Walking a nanobody across an acidic helical face of a bacterial Hpt domain

The target is an Hpt domain-containing protein from Bacteria, and the sequence used may be only one domain of it. Hpt domains are best known for passing phosphate groups along bacterial signalling relays.

Target sequence: MGTTLDEDITAREAQSTDRPVDLAHLARQTMGSRELEREVLHLFLRQTARVMPRFADPSADRVLLAHILLGSARGIGARQVAAAAERLEQVARVNPRAIERELDDLAEAIETTNSFIRTLVAA

The binder is a nanobody, a single antibody domain that reaches its target mainly through three loops, CDR1, CDR2 and CDR3. Residues in both chains are numbered sequentially from the first one shown.

Starting nanobody: QVQLQESGGGLVQPGGSLRLSCAASGFTSRIFKMRWYRQAPGEEREFVAFIRIRRGRTNYADSVKGRFTISRDNGKNTLYLQMNSLKPEDTAVYFCVAVDTFLRESWGQGTQVTVSS

The two are predicted to dock like this:
Amino acid sequence: MGTTLDEDITAREAQSTDRPVDLAHLARQTMGSRELEREVLHLFLRQTARVMPRFADPSADRVLLAHILLGSARGIGARQVAAAAERLEQVARVNPRAIERELDDLAEAIETTNSFIRTLVAA
Amino acid sequence: QVQLQESGGGLVQPGGSLRLSCAASGFTSRIFKMRWYRQAPGEEREFVAFIRIRRGRTNYADSVKGRFTISRDNGKNTLYLQMNSLKPEDTAVYFCVAVDTFLRESWGQGTQVTVSS
């Protein structure tokens, strides 16, 4: 959906400060296979699209949702997403109704990471 | 669900200025990023600028940097795009987009900007 330049800018910024995906980790996990790299990256895009809306449901298990995203993020070396998901999981275990700040941080990390991923899979 | 309404488009001469507005209504408390995109006839949509609501961070496409300014009125839930030093290549339909904390996008209907002698 018309996000190409936004994704390019985000990717450029990630290279200058901190990359949203640890590319060395990803290459090790996929044995250097570009096809497998694209598959796991697309899976991450689908997983975030599926899980994030579930936080809107007040009856959802927010600890479980955060844990799912943490595992997915670690799997592709998305350090910013993993850190935000871990913080959200920790807060949700103590008080699942008090997660607004952590959820906002997680959304930002995912948006940054997914914008970067889209530039990788388009190439 | 967020509803967006753009306004402020029109016909302007090269070198002129316009200020676009995007009024947001509905569940606006969950918006974490707002963007402007544009689409010229026969072209794909092009990113113009974004503003991060909580952190205030802005960013611009290289083609508009220094000429366009994105801003927001916190009290009115209104996004602005101040466009200065307009060029014929800025001619496009301009769209406002909001992204909420659940990563859902809402798009406005667009407003036409035409830069011509």
């Amino acid at each position: 959906m018309g996000t190409t330049l936004d994704e390019d800018i985000t990717a450029r910024e990630a290279q200058s400060t901190d990359r949203p995906v640890d590319l060395a980790h990803l290459a090790r996990q996929t044995m250097g296979s570009r096809e497998l790299e694209r598959e796991v990256l697309h899976l991450f895009l689908r997983q975030t699209a599926r899980v994030m809306p579930r936080f809107a449901d007040p009856s959802a298990d927010r600890v479980l949702l955060a844990h799912i995203l943490l595992g997915s993020a670690r799997g592709i070396g998305a350090r910013q997403v993993a850190a935000a998901a871990e913080r959200l999981e920790q807060v949700a275990r103590v008080n699942p109704r008090a997660i607004e700040r952590e959820l906002d941080d997680l959304a930002e990390a995912i948006e940054t990471t997914n914008s970067f991923i889209r530039t990788l899979v388009a190439a | 669900q967020v509803q967006l309404q753009e306004s402020g488009g029109g016909l302007v001469q090269p070198g002129g200025s316009l200020r676009l507005s995007c009024a947001a209504s509905g569940f606006t408390s969950r918006i974490f990023k707002m963007r402007w995109y544009r689409q010229a006839p026969g072209e794909e949509r092009e990113f113009v600028a974004f503003i991060r609501i909580r952190r205030g961070r802005t960013n611009y496409a290289d083609s508009v940097k220094g000429r366009f300014t994105i801003s927001r009125d916190n009290g009115k839930n209104t996004l602005y795009l101040q466009m200065n030093s307009l060029k014929p290549e800025d001619t496009a339909v301009y769209f406002c987009v909001a992204v909420d904390t659940f990563l859902r996008e809402s798009w406005g209907q667009g407003t036409q900007v035409t830069v011509s002698s």

The site on the target is mostly helical. It includes the N-terminal residues Met1 to Ile9, a patch around Met52, Pro53, Phe55 and Ala56, and the stretch from Glu100 to Glu111. Acidic side chains (Asp104, Asp105, Glu108, Glu111) lie close to greasy ones (Leu103, Ala107, Ile110), so a binder meets both negative charge and oily surface.

The starting nanobody met both. In CDR1, Lys33 and Arg35 formed salt bridges with target Glu111, while Phe32 packed on Ala107, Glu108 and Glu111. In CDR2, Arg52, Arg54 and Arg55 paired with Asp104, Asp105 and Glu108. In CDR3, Phe102 packed on Phe55, Ala56 and Leu103, and Leu103 of the binder packed on Met52, Ala107, Ile110 and Glu111.

Nothing here was measured in a laboratory: the structures are computed, and each effect was called from how a structure prediction model rated the interface. Every design below was compared with the reference, meaning the best design up to that point.

1. So here's the deal with the Arg30 to His variant: it was predicted to bind the target about as well as the reference, which stayed in place. Arg30, in CDR1, had only grazed the target's Glu100 and Leu103, and His30 made no lasting contact at all. Elsewhere, Arg55 stopped packing on Glu108. The likely reason for the small effect is that position 30 had little contact to lose.

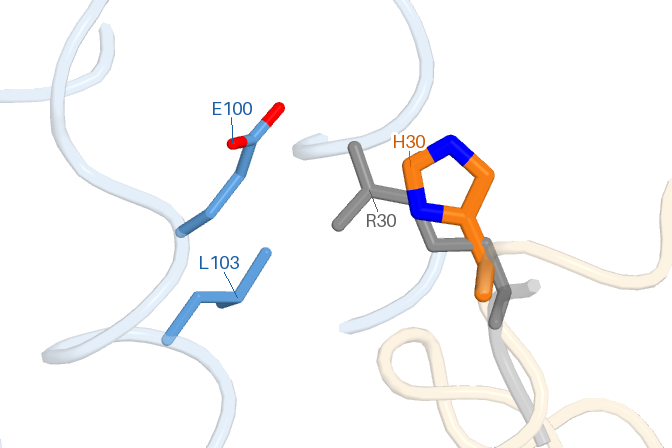
Arg30 to His, with the old side chain in gray, the new one in orange, and target residues Glu100 and Leu103 in blue. Only one of the repeated predictions is pictured each time, with dashes for its possible hydrogen bonds; only those that persist from model to model count as bonds in the text.

2. In silico, Arg55 to Lys was not expected to alter affinity for the target, and the reference was kept. Arg55, in CDR2, had formed salt bridges with the target's Asp105 and Glu108 and packed on Glu108. Lys55 kept the packing and the Glu108 salt bridge but let go of Asp105. Lysine is also positively charged, which probably explains why the swap made so little difference.

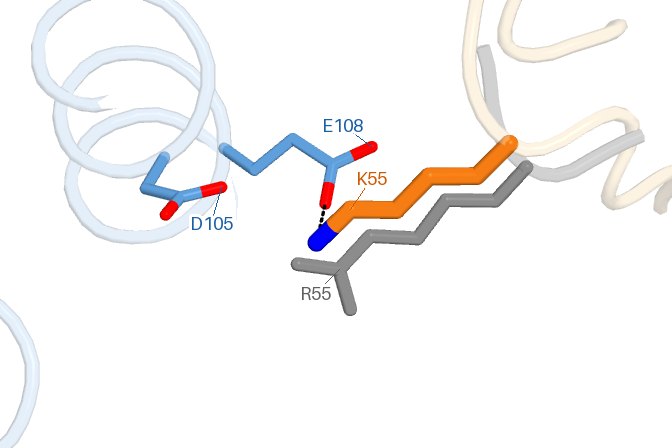
Arg55 to Lys beside target residues Asp105 and Glu108.

3. What the Arg55 to Tyr variant did to predicted binding, relative to the reference, was essentially nothing, so the reference stood. This mutation removed the positive charge altogether. The salt bridges with Asp105 and Glu108 disappeared, and Tyr55 merely brushed the target's Arg101. The whole binder also shifted in the model, so the contacts at position 55 alone do not explain why the loss went unpunished.

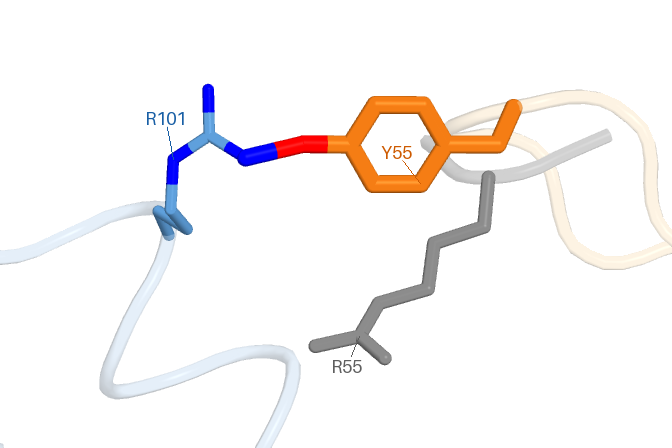
Arg55 to Tyr near target residue Arg101, with the old binder laid onto the new pose.

4. Mutation: Arg54 to His | predicted binding call: weakened relative to the reference, which was retained. Arg54, in CDR2, had packed on the target's Asp104 and formed salt bridges with Asp104 and Asp105. His54 had neither, and instead formed a hydrogen bond to Arg101. Nearby, Arg55 lost its contacts with Glu108, and the binder's Leu103 no longer packed on Met52. A plausible reading is that histidine, smaller and at most weakly charged, is a poor stand-in for arginine beside two aspartates.

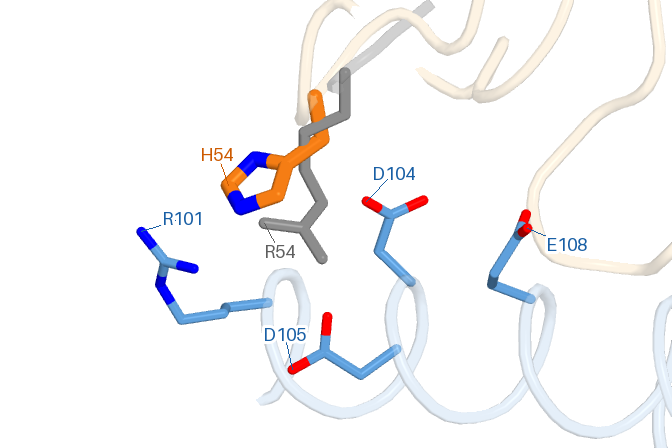
Arg54 to His, with target residues Arg101, Asp104, Asp105 and Glu108.

5. The Arg30 to Val change was predicted to help binding, and this design became the new reference. Where Arg30 had only grazed Glu100 and Leu103, Val30 packed on Glu100. Tyr37, a framework residue of the binder, also gained a hydrogen bond to the target's Thr4 and packed on it, while Arg55 lost its packing on Glu108. A compact, nonpolar side chain may simply settle better here than a long charged one, though the contacts gained at Tyr37 may have contributed too.

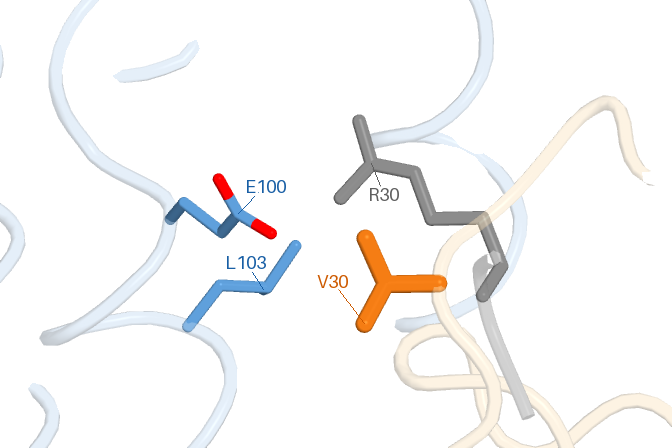
Arg30 to Val beside target residues Glu100 and Leu103.

6. So here's the deal with the Thr101 to Asn variant: it was predicted to bind the target worse, and the reference was unchanged. Thr101, in CDR3, had packed on the target's Leu103 and Asp104. Asn101 kept only the contact with Leu103, and the salt bridge between Arg35 and Glu111 was lost as well. Asparagine is more polar than threonine, which probably suits it less to a spot beside a leucine.

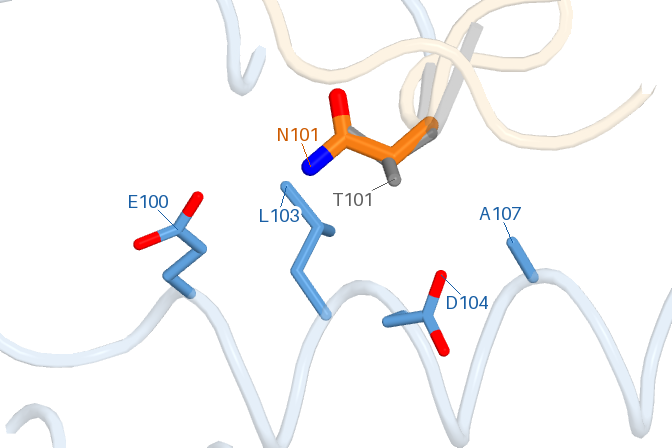
Thr101 to Asn, with target residues Glu100, Leu103, Asp104 and Ala107.

7. In silico, Phe32 to Ile together with Thr101 to Asn was expected to lower affinity for the target by a large margin, so the reference held. Phe32 had packed on Ala107, Glu108 and Glu111, and Thr101 on Leu103 and Asp104. The model found no dependable placement for the double mutant, so its new contacts cannot be read. Asn101 alone had already been called worse, though less severely. Losing the aromatic ring at position 32 may therefore have added harm, but Ile32 was never tested by itself.

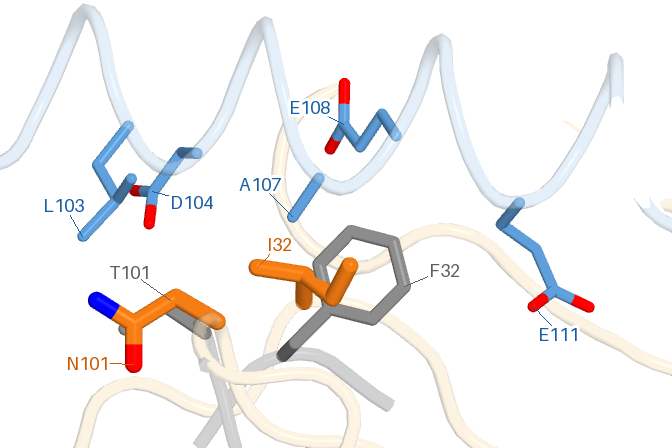
Phe32 to Ile and Thr101 to Asn, with target residues Leu103, Asp104, Ala107, Glu108 and Glu111.

8. What the Phe102 to Ile variant did to predicted binding, relative to the reference, was improve it, and the mutation was carried forward. Phe102, in CDR3, had packed on the target's Phe55, Ala56 and Leu103. Ile102 packed on Met52 and Pro53 instead, and Val30 gave up its contact with Glu100. The oily character of the position was preserved, and a smaller side chain may fit this patch more comfortably. The contact list is not longer, however, so it does not fully account for the gain.

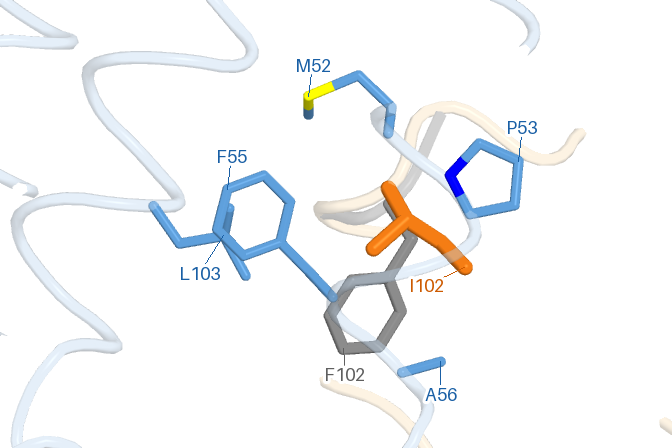
Phe102 to Ile, with target residues Met52, Pro53, Phe55, Ala56 and Leu103.

9. Mutations: Arg35 to Tyr and Arg55 to Lys | predicted binding call: improved relative to the reference, which this design replaced. By this stage Arg35 was packing on the target's Asp6 and forming salt bridges with Asp6 and Glu111. Tyr35 packed on Leu5 and formed a hydrogen bond to Glu111. Lys55 kept the salt bridges that Arg55 had made with Asp105 and Glu108, while the framework residue Phe47 lost its packing on Leu5. Tyrosine can offer both an aromatic face and a polar group, which suits a leucine next to a glutamate. Lys55 had been neutral alone in an earlier background, which hints that Tyr35 mattered more, but the pair was not separated here.

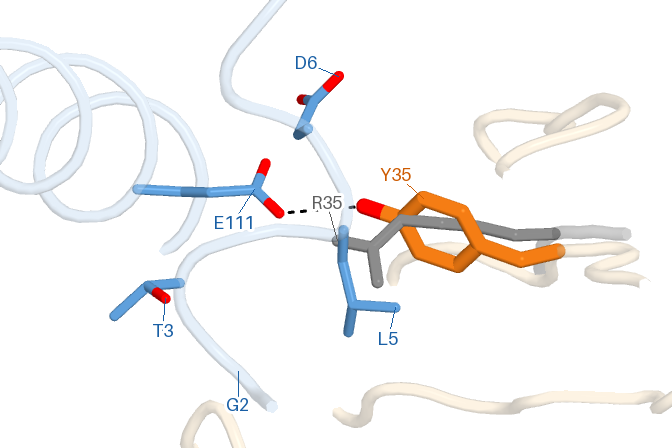
Arg35 to Tyr, with target residues Gly2, Thr3, Leu5, Asp6 and Glu111.

10. The Glu105 to Asp change was predicted to be neutral for binding, and the reference stayed. The side chain of Glu105, in CDR3, had formed a hydrogen bond to the backbone of the target's Gly2. Asp105 of the binder, one carbon shorter, made no lasting contact. That single hydrogen bond probably contributed little to the predicted interface.

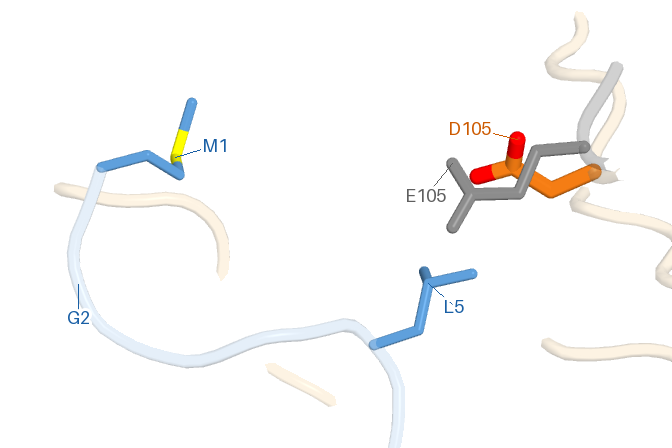
Glu105 to Asp, with target residues Met1, Gly2 and Leu5.

11. So here's the deal with the Thr101 to Leu variant: it was predicted to bind the target about the same, and the reference was kept. Leu101 held on to Leu103 and Asp104 and added packing on Glu100, while Ile102 gained contact with Ala56. The binder also shifted in the model. Position 101 seems to accept a nonpolar side chain, but the contacts do not show why the extra packing brought no benefit.

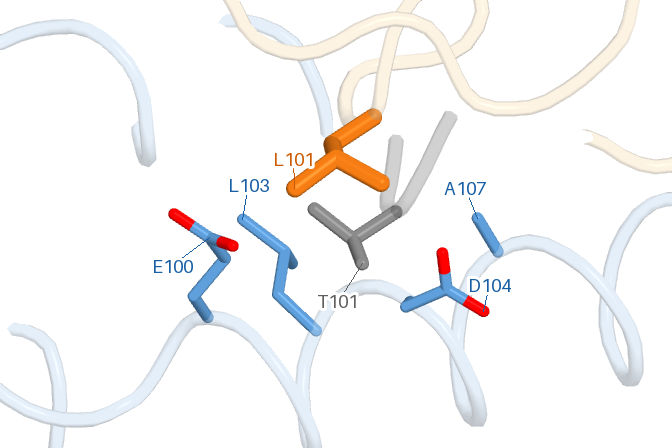
Thr101 to Leu, with target residues Glu100, Leu103, Asp104 and Ala107.

12. In silico, Tyr35 to Trp was expected to lower affinity for the target severely, so the reference remained. Tyr35 had packed on Leu5 and formed a hydrogen bond to Glu111, and Trp35 kept neither contact. Both side chains are aromatic, so aromaticity alone is not enough. The greater bulk of tryptophan is the likely problem.

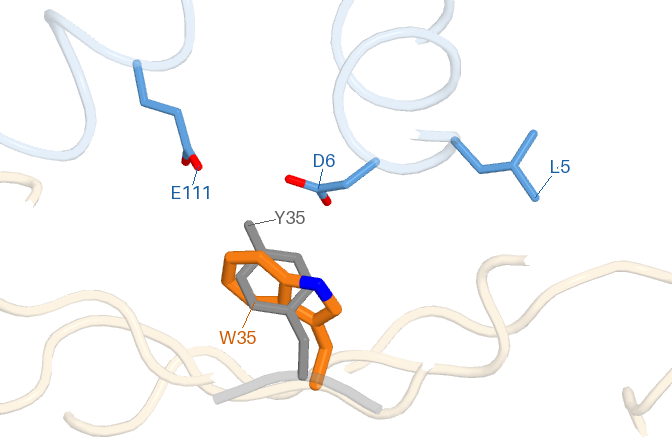
Tyr35 to Trp, with target residues Leu5, Asp6 and Glu111.

13. What the Lys55 to Leu variant did to predicted binding, relative to the reference, was essentially nothing, and the reference was not replaced. Lys55 had formed salt bridges with Asp105 and Glu108, whereas Leu55 only skimmed Glu108. As with Tyr55 earlier, losing the charge here carried no visible cost, perhaps because other positive residues still face the same acidic patch.

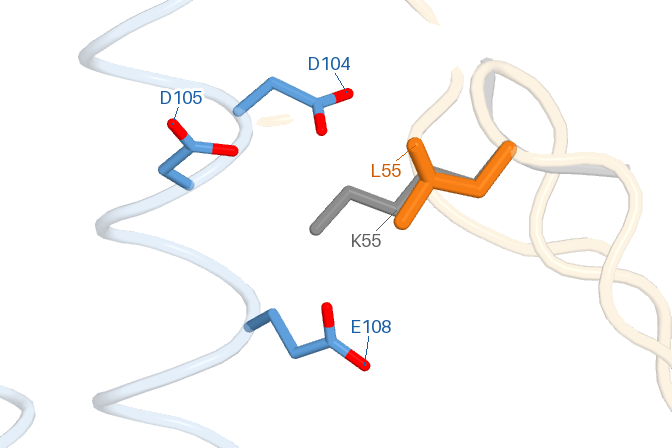
Lys55 to Leu, with target residues Asp104, Asp105 and Glu108.

14. Mutation: Lys33 to Thr | predicted binding call: greatly weakened relative to the reference, which stayed as it was. Lys33, in CDR1, had packed on the target's Glu111 and formed a salt bridge with it. With Thr33 the model could not settle on a trustworthy arrangement, so no replacement contacts can be described. Threonine is short and uncharged and cannot form that salt bridge, which is the probable cause.

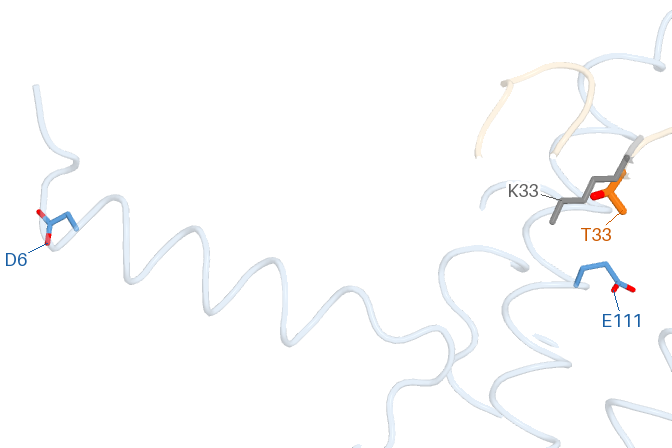
Lys33 to Thr, with target residues Asp6 and Glu111.

15. The Arg54 to Glu change was predicted to hurt binding badly, and the reference was retained. Arg54 had packed on Asp104 and formed salt bridges with Asp104 and Asp105, despite sitting close to the like-charged Arg101. Glu54 left the model without a reliable pose. The reversed charge would face two aspartates, so repulsion is the likely explanation, in keeping with the milder loss seen for His54.

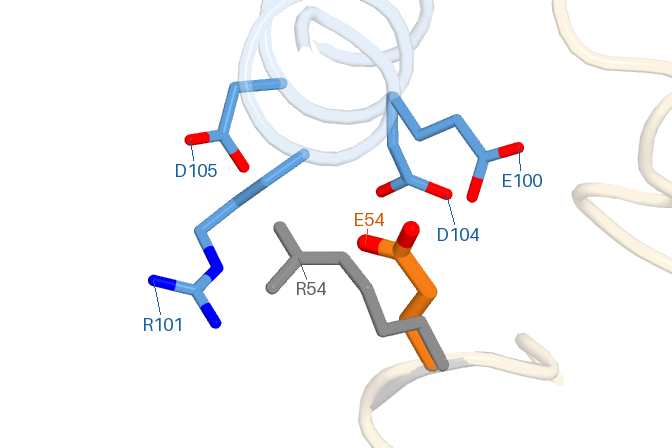
Arg54 to Glu, laid onto the earlier design's pose, with target residues Glu100, Arg101, Asp104 and Asp105.

16. So here's the deal with the Phe32 to Tyr plus Lys55 to Gly variant: it was predicted to bind the target about the same, and the reference was unchanged. Tyr32 kept the packing on Ala107, Glu108 and Glu111 and added a hydrogen bond to Glu111. Gly55, with no side chain to reach out, lost both salt bridges. A small gain and a small loss could have cancelled, or neither may have mattered; the paired result cannot tell these apart.

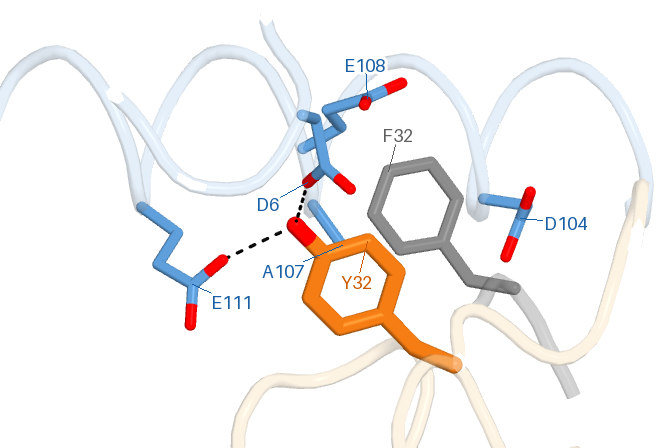
Phe32 to Tyr, with target residues Asp6, Asp104, Ala107, Glu108 and Glu111.

17. In silico, Lys33 to Ser was expected to lower affinity for the target by a wide margin, and the reference stayed in place. Ser33 made no lasting contact where Lys33 had held Glu111. Tyr35 also lost its hydrogen bond to Glu111, and Lys55 its salt bridge with Asp105. New packing by Phe47 on Asp8 and by the binder's Leu103 on Glu111 did not make up for this. Like threonine, serine is too short and lacks the charge to replace lysine, which probably explains the drop.

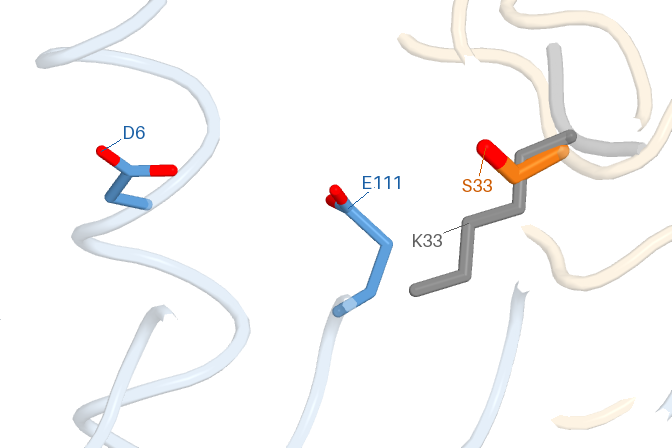
Lys33 to Ser, with target residues Asp6 and Glu111.

The best design overall was therefore the one from paragraph 9. It carried Arg30 to Val, Arg35 to Tyr, Arg55 to Lys and Phe102 to Ile, and was predicted to bind far better than the starting nanobody.

Final nanobody: QVQLQESGGGLVQPGGSLRLSCAASGFTSVIFKMYWYRQAPGEEREFVAFIRIRKGRTNYADSVKGRFTISRDNGKNTLYLQMNSLKPEDTAVYFCVAVDTILRESWGQGTQVTVSS

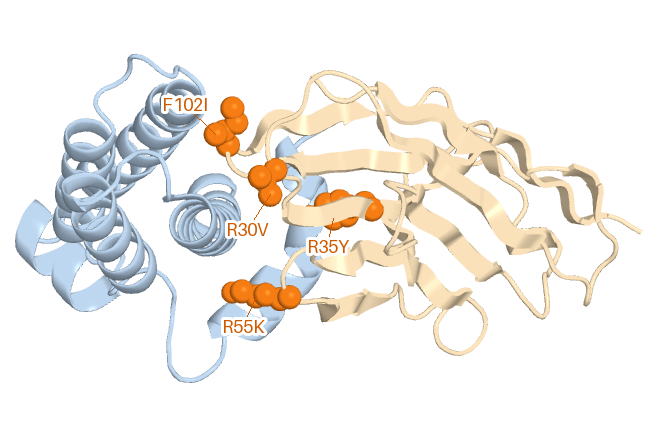
The whole final complex, with the target in pale blue, the binder in pale orange, and the side chains at positions 30, 35, 55 and 102 as orange spheres.

What the predictions favor is a binder that answers this site's mixture of charge and grease position by position. In CDR1, they favor Lys33 facing Glu111, since both short, uncharged replacements were heavily penalized. Tyr35 looks well suited to Leu5 and Glu111, although its gain arrived together with Lys55; tryptophan there should be avoided. Position 32 appears to want an aromatic ring, but both of its mutations were tested in pairs, so that lesson is tentative. Position 30 favored valine over arginine or histidine.

In CDR2, Arg54 should stay positive and long beside Asp104 and Asp105: histidine was predicted to weaken binding and glutamate to do far more damage. Position 55 is forgiving, as lysine, tyrosine and leucine each tested neutral when changed alone, so it may be a place to adjust other properties. In CDR3, position 102 favored isoleucine over phenylalanine against the oily patch, and position 101 accepted threonine or leucine but not asparagine. Glu105 could be shortened to aspartate at no predicted cost. Above all, the predictions warn against placing negative charge opposite the target's aspartates, and against giving up the lysine that meets Glu111.